Scientist: A lone tryptophan sits among the helices at this site on our target, an Hpt domain-containing protein from a Planctomycetales bacterium.

The target is: MTTTTTDAPIYSTLADDPDWAELVEMFVDDVPDRIATIEHSYTSGDRESLRRVAHQLKGAAGSYGFDSVTDVAAQLERAIDTAEPADVIDQATERLIATCQRLRSGTPQ

The starting nanobody, numbered sequentially rather than by an antibody scheme, is: DVQLQESGGGLVQAGGSLRLSCAASGSLLDFKIVGWWRQAPGKEREFVARILKDGDIKLADSVKGRFTISIDSAENTLALQMNRLKPEDTAVYYCFAADLNLYWGQGTQVTVSS

Colleague: Every structure and outcome here is a model's prediction, untested by experiment. Each candidate carries replacements in the parent, the best nanobody so far, and the residues they touch are the target's.

Scientist: What happens with p.Arg50Tyr and p.Leu102Val? In CDR2, Arg50 forms a salt bridge with target Glu22, while Leu102 in CDR3 rests against Trp20, Leu23, Ser63 and Tyr64.

Colleague: This candidate is predicted to bind far more weakly, and it has no reliable placement on the target. Losing the charge pair or shortening the leucine could each contribute.

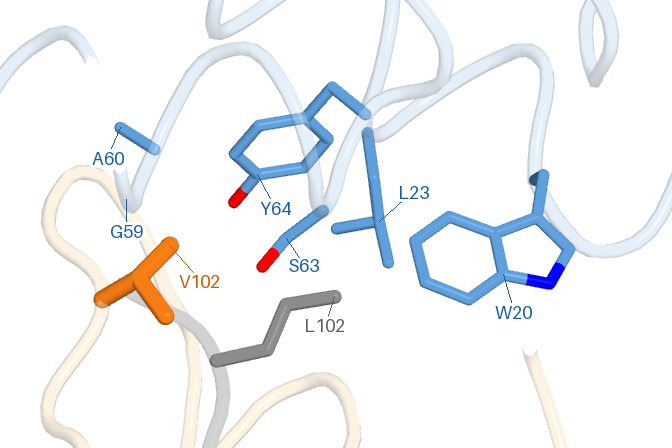
Here p.Leu102Val appears with the old side chain gray, the new one orange, and target residues, including Trp20, Leu23 and Tyr64, blue. Only one of the repeated predictions is pictured each time, with dashes for its possible hydrogen bonds; the text counts only contacts that most of the models share.

Scientist: Suppose p.Arg50Tyr comes with p.Leu100Pro. In CDR3, Leu100 touches Phe27, Gln56 and Ala60, and its backbone hydrogen-bonds to Tyr64.

Colleague: Predicted binding is much weaker. Tyr50 hydrogen-bonds to Glu22, but Pro100 lies only against Arg34, without the Tyr64 bond. Proline may distort the loop, though the replacements' effects cannot be separated.

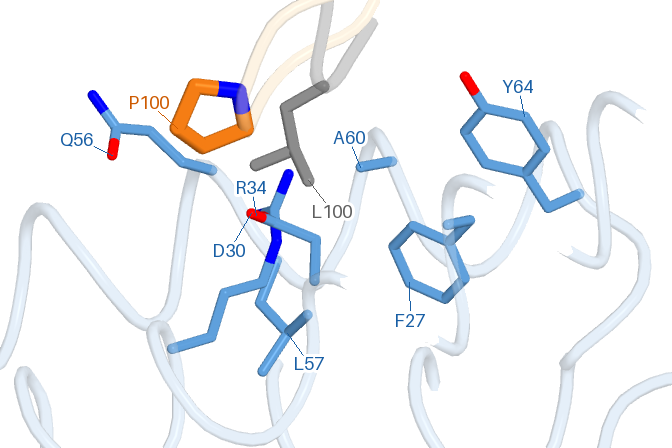
The replacement p.Leu100Pro is shown with target Phe27, Arg34 and Tyr64.

Scientist: What about p.Leu100Phe alone, at that same patch?

Colleague: It is predicted to bind more tightly and becomes the parent. Phe100 keeps Phe27, Ala60 and the backbone bond, and adds Asp30, Arg34 and Leu57. The flat ring probably fills the space between the target's helices better than leucine.

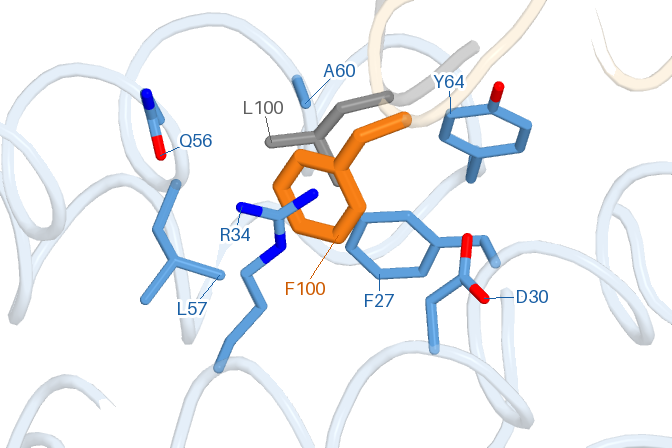
Target Phe27, Arg34, Leu57 and Ala60 surround p.Leu100Phe.

Scientist: And p.Phe100Trp, enlarging the ring that lies against Phe27 and Leu57?

Colleague: Weaker binding is predicted. Trp100 retains only the Arg34 contact, suggesting that its double ring is harder to accommodate.

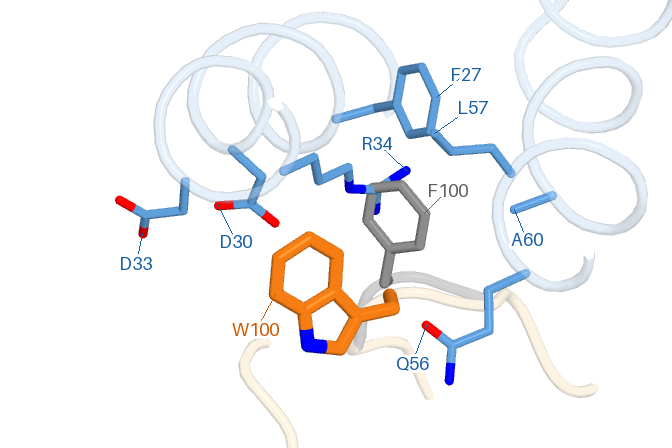
This view shows p.Phe100Trp near target Phe27, Asp30 and Arg34.

Scientist: In CDR2, Arg50 pairs with Glu22, which Leu52 only grazes. How do p.Arg50Lys and p.Leu52Phe fare?

Colleague: Together they are predicted to bind more weakly. Lys50 keeps the salt bridge and Phe52 leans on Glu22, but the nanobody's framework Phe47 loses its backbone bond to target Asp19. A small shift of the framework may be responsible.

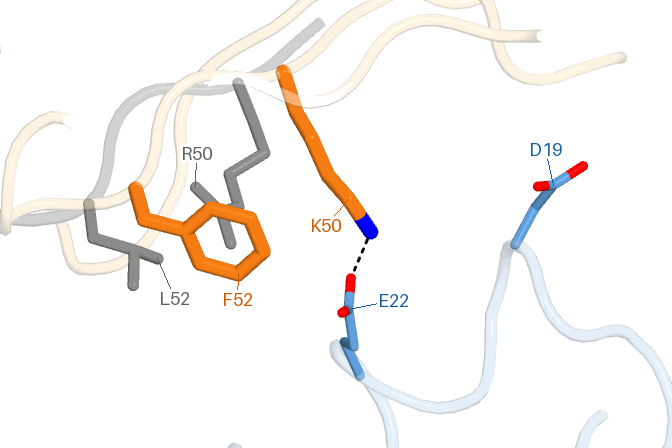
Both p.Arg50Lys and p.Leu52Phe appear with target Asp19 and Glu22.

Scientist: Asn101 in CDR3 just brushes Gln56, Gly59, Ala60 and Tyr64. What does p.Asn101Lys do?

Colleague: The candidate is predicted to bind more tightly, making it the new parent. Lys101 also makes little contact, so the contacts do not explain the gain. Its positive charge might suit this generally acidic target.

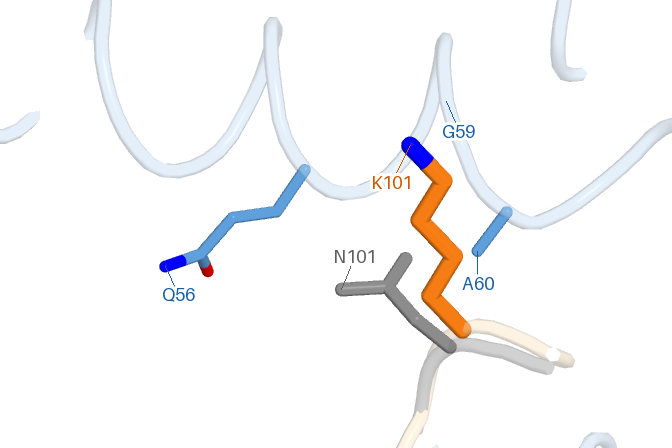
Target Gln56, Gly59 and Ala60 are drawn beside p.Asn101Lys.

Scientist: Consider p.Phe100Tyr with p.Leu102Tyr. Phe100 now touches Gln56 as well as its earlier partners, and Leu102 meets Trp20, Ser63 and Tyr64.

Colleague: That pair is expected to bind far more weakly. No dependable arrangement emerges. Burying a hydroxyl at nanobody position 100 could be costly, as could crowding at 102.

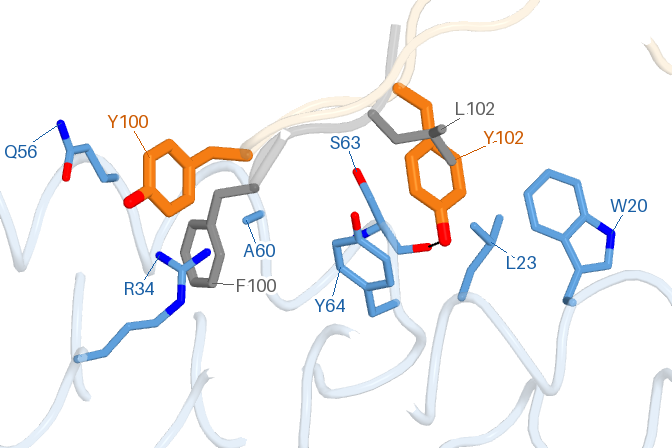
The replacements p.Phe100Tyr and p.Leu102Tyr are shown with target Trp20, Arg34 and Tyr64.

Scientist: Ile33 in CDR1 lies against Leu23 and Met26. What if p.Ile33Val accompanies p.Phe100Leu, which removes the ring beside Leu57?

Colleague: Binding is predicted to weaken. Val33 loses Leu23, and Leu100 returns to its original contacts, giving up Asp30, Arg34 and Leu57. Both plausibly leave space unfilled.

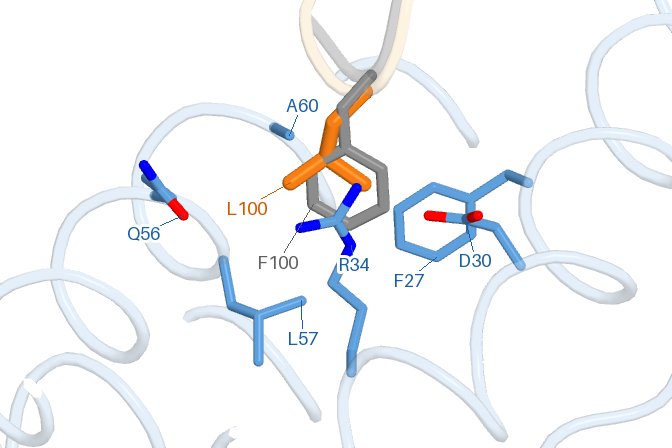
Here p.Phe100Leu is seen among target Phe27, Arg34 and Leu57.

Scientist: How about p.Phe100Asp and p.Lys101Val, changing the ring on Phe27 and the lysine skimming Gly59?

Colleague: The prediction is much weaker binding, with no trustworthy structure for the complex. A carboxylate probably suits that largely nonpolar patch near target Asp30 poorly, although removing the lysine may matter too.

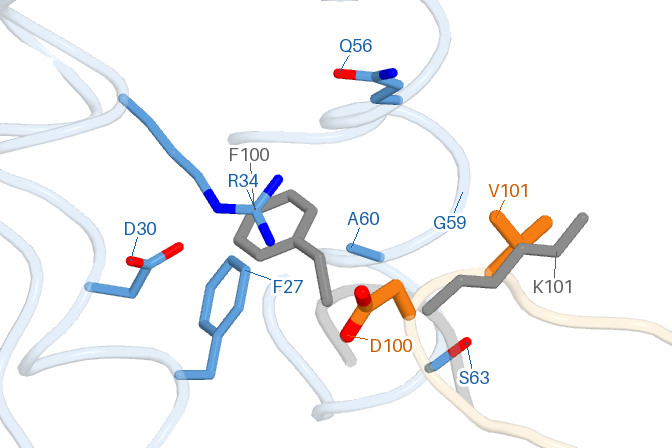
Target Phe27, Asp30 and Gly59 accompany p.Phe100Asp and p.Lys101Val.

Scientist: With Lys101 in the parent, what does p.Phe100Trp do at the Phe27 and Leu57 patch?

Colleague: It is predicted to bind more weakly. Trp100 keeps all of phenylalanine's partners and the backbone bond, so the contacts offer no explanation. A strained fit is possible.

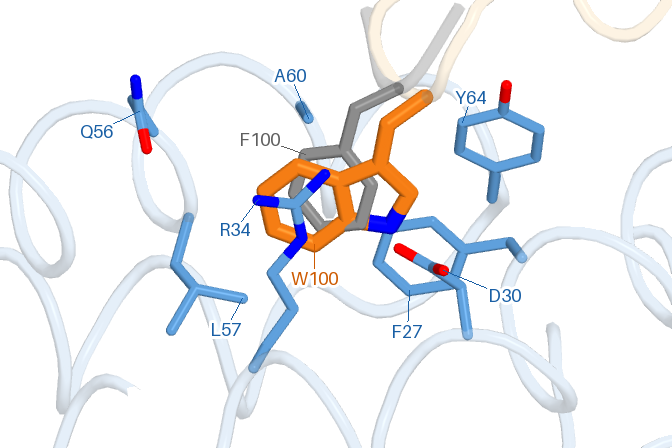
The replacement p.Phe100Trp appears with target Phe27, Leu57 and Tyr64.

Scientist: And p.Ile33Ala, trimming the side chain that meets Leu23 and Met26?

Colleague: Modelled binding weakens. Ala33 scarcely reaches either residue. Nanobody Lys58 gains a salt bridge to target Asp19, while Phe47 loses its bond there. Position 33 seems to need enough length to cover the hydrophobic surface.

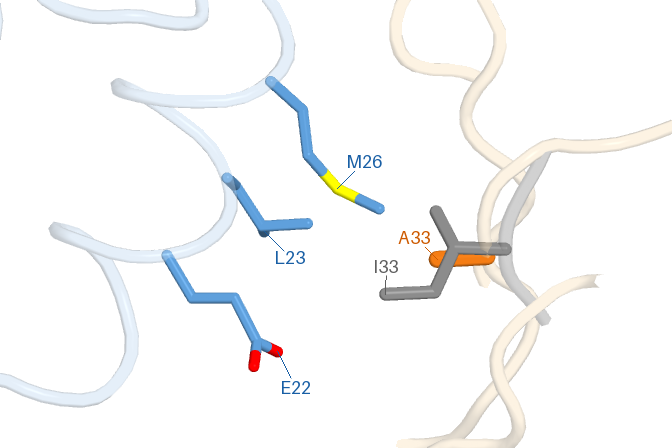
Target Glu22, Leu23 and Met26 are shown around p.Ile33Ala.

Scientist: Phe96 in CDR3 touches Leu23, and Leu102 sits against Trp20, Ser63 and Tyr64. What follows from p.Phe96Asn with p.Leu102Val?

Colleague: This candidate is predicted to bind far more weakly and cannot be placed with confidence. Both replacements remove hydrophobic bulk, a likely cause, though neither is isolated.

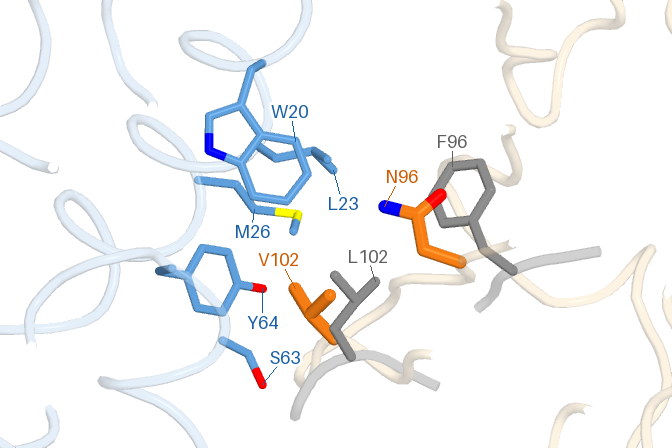
This view shows p.Phe96Asn and p.Leu102Val with target Trp20, Leu23 and Tyr64.

Scientist: Take p.Ile33Met with p.Ala98Tyr. Ile33 covers Leu23 and Met26, while Ala98 in CDR3 hardly reaches Tyr64.

Colleague: Tighter binding is predicted, and both replacements pass into the parent. Met33 adds Glu22. Tyr98 lies against Leu23, Met26, Phe27 and Tyr64, and hydrogen-bonds to Asp30 and the Met26 backbone. Nanobody Leu102 also regains Leu23 and forms a backbone bond to Tyr64. The tyrosine appears to fill a gap, but the credit belongs to the pair.

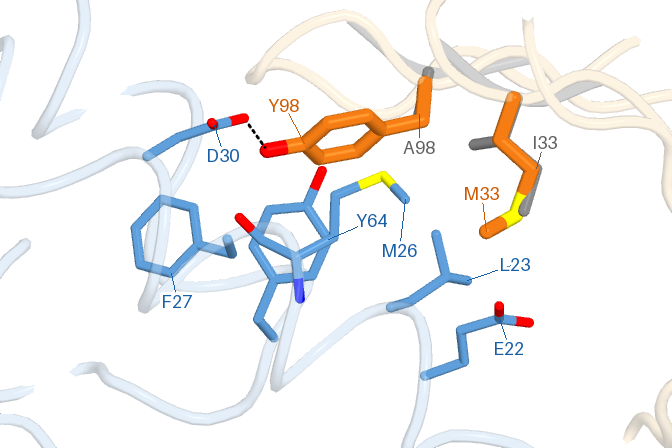
Both p.Ile33Met and p.Ala98Tyr appear beside target Leu23, Met26, Phe27 and Asp30.

Scientist: In this parent, Phe100 touches Phe27, Asp30, Arg34, Leu57 and Ala60. How does p.Phe100Trp fare here?

Colleague: It is predicted to bind much more weakly. Trp100 adds Val31, but nanobody Tyr98 loses Phe27, and Leu102 loses its bond to Tyr64. The larger ring may gain contact at its neighbours' expense.

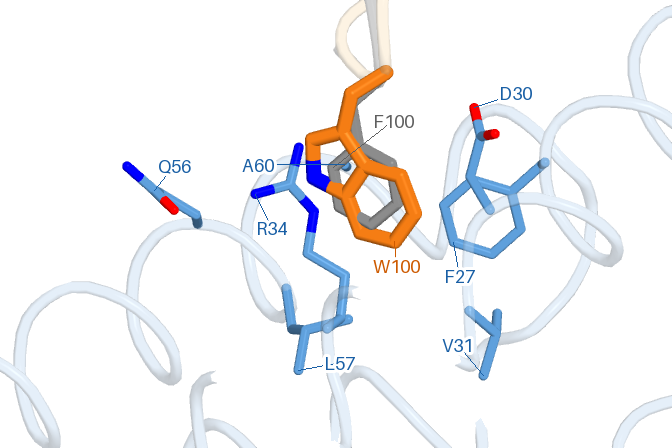
Target Phe27, Val31 and Arg34 are drawn around p.Phe100Trp.

Scientist: Lys32 in CDR1 rests on Met26 and forms a salt bridge with Asp30. What about p.Lys32Asn?

Colleague: Predicted binding is essentially unchanged, and the parent keeps lysine. Asn32 only skims both residues. The salt bridge may contribute little, perhaps because water competes for those charges.

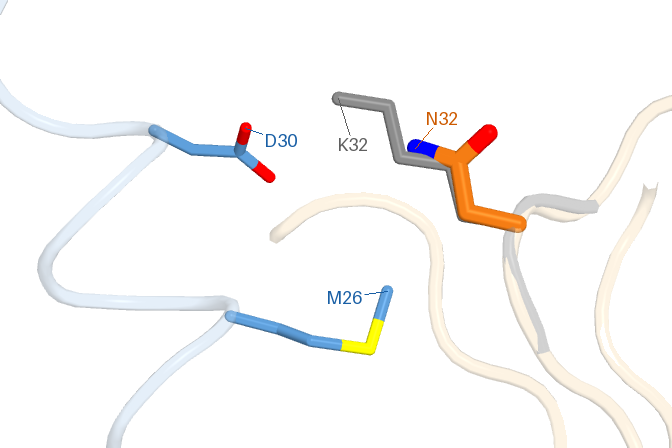
Here p.Lys32Asn is shown with target Met26 and Asp30.

Scientist: What does p.Tyr98Lys do, given that Tyr98 covers Phe27 and its surroundings and bonds to Met26 and Asp30?

Colleague: The candidate is expected to bind more weakly. Lys98 forms a salt bridge with Asp30 and a hydrogen bond to Tyr64, but loses Phe27 and the Met26 bond. Nanobody Phe96 and Leu102 both lose Leu23. A charge pair apparently cannot replace the ring's fit.

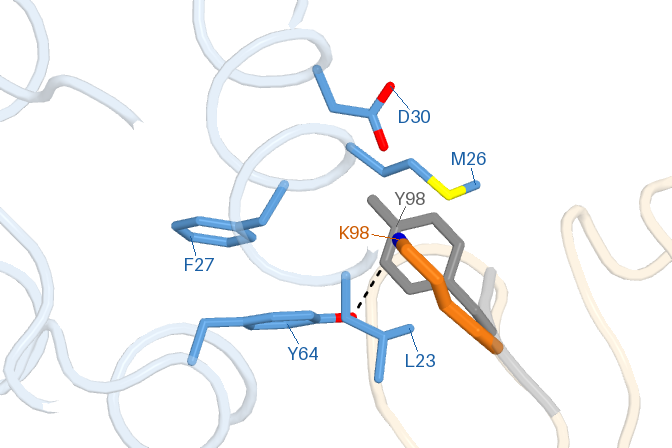
The replacement p.Tyr98Lys appears among target Phe27, Asp30 and Tyr64.

Scientist: And p.Tyr98Phe, which removes just the hydroxyl from the residue bonded to Met26 and Asp30?

Colleague: Weaker binding is the prediction. Phe98 keeps the ring's contacts but neither hydrogen bond. Nanobody Asp99 also sits near the like-charged target Asp30, and framework Trp104 loses Trp20. This suggests that the hydroxyl itself matters.

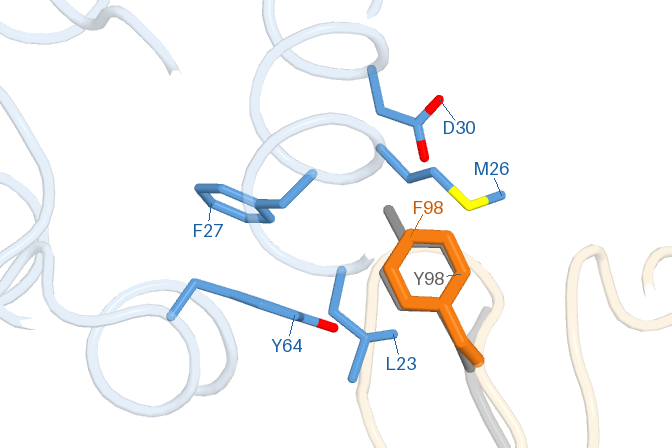
Target Met26, Phe27 and Asp30 frame p.Tyr98Phe.

Scientist: Suppose p.Arg50Met and p.Phe100Val come together, changing the partner of Glu22 and the ring against Phe27 and Leu57.

Colleague: They are predicted to bind far more weakly, with no convincing bound arrangement. Methionine cannot form the salt bridge and valine is probably too short for the patch, so either could be responsible.

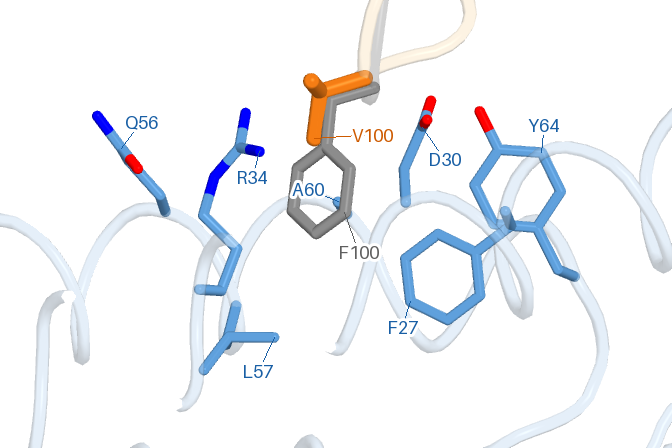
Laid onto the parent's pose, p.Phe100Val is shown with target Phe27, Arg34 and Leu57.

Scientist: Leu102 touches Trp20, Leu23, Ser63 and Tyr64, with a backbone bond to Tyr64. What happens with p.Leu102Phe?

Colleague: Computed binding is much weaker. Phe102 loses Ser63 and the backbone bond, and nanobody Phe96 loses Leu23. The rigid ring probably fits poorly in a space that suits leucine.

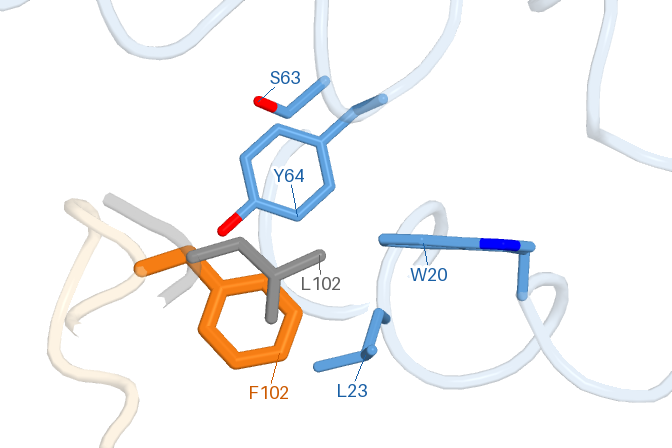
This view shows p.Leu102Phe with target Trp20, Leu23, Ser63 and Tyr64.

Scientist: Which design comes out best overall?

Colleague: The one carrying p.Ile33Met, p.Ala98Tyr, p.Leu100Phe and p.Asn101Lys. It is predicted to bind far more tightly than the starting nanobody, with a confidently modelled interface.

Its sequence is: DVQLQESGGGLVQAGGSLRLSCAASGSLLDFKMVGWWRQAPGKEREFVARILKDGDIKLADSVKGRFTISIDSAENTLALQMNRLKPEDTAVYYCFAYDFKLYWGQGTQVTVSS

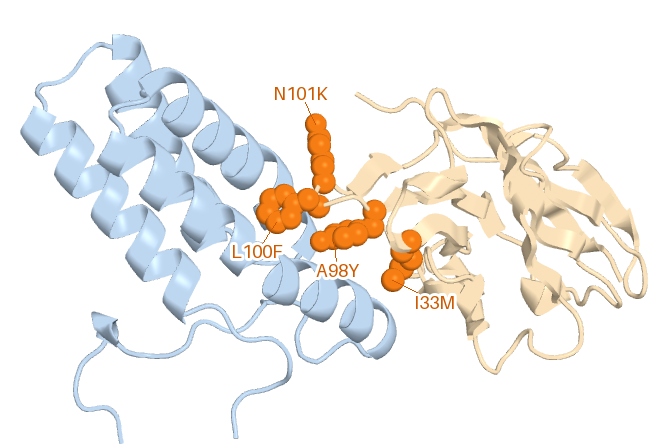
The whole complex shows the target in pale blue and the nanobody in pale orange, with side chains that differ from the start as orange spheres.

Scientist: So what does this target want from a binder?

Colleague: The predictions favor a closely fitted CDR3 over the hydrophobic surface formed by target Trp20, Leu23, Met26, Phe27 and Tyr64. That means a ring with a hydrogen-bonding hydroxyl at nanobody position 98, phenylalanine at 100 and leucine at 102, with the backbones of 100 and 102 bonded to Tyr64. They also favor a long hydrophobic side chain at 33 and, for unclear reasons, lysine at 101.

Nanobody Phe96 and framework Trp37, Phe47 and Trp104 cover the stretch from target Asp19 to Leu23. The nanobody's Arg50 seems worth keeping opposite Glu22, although it is never changed alone, whereas Lys32 tolerates asparagine. The predictions argue against shrinking 33, dropping the hydroxyl at 98, or placing tryptophan at 100 or an aromatic ring at 102. Here, fit appears to count for more than extra bulk or another salt bridge.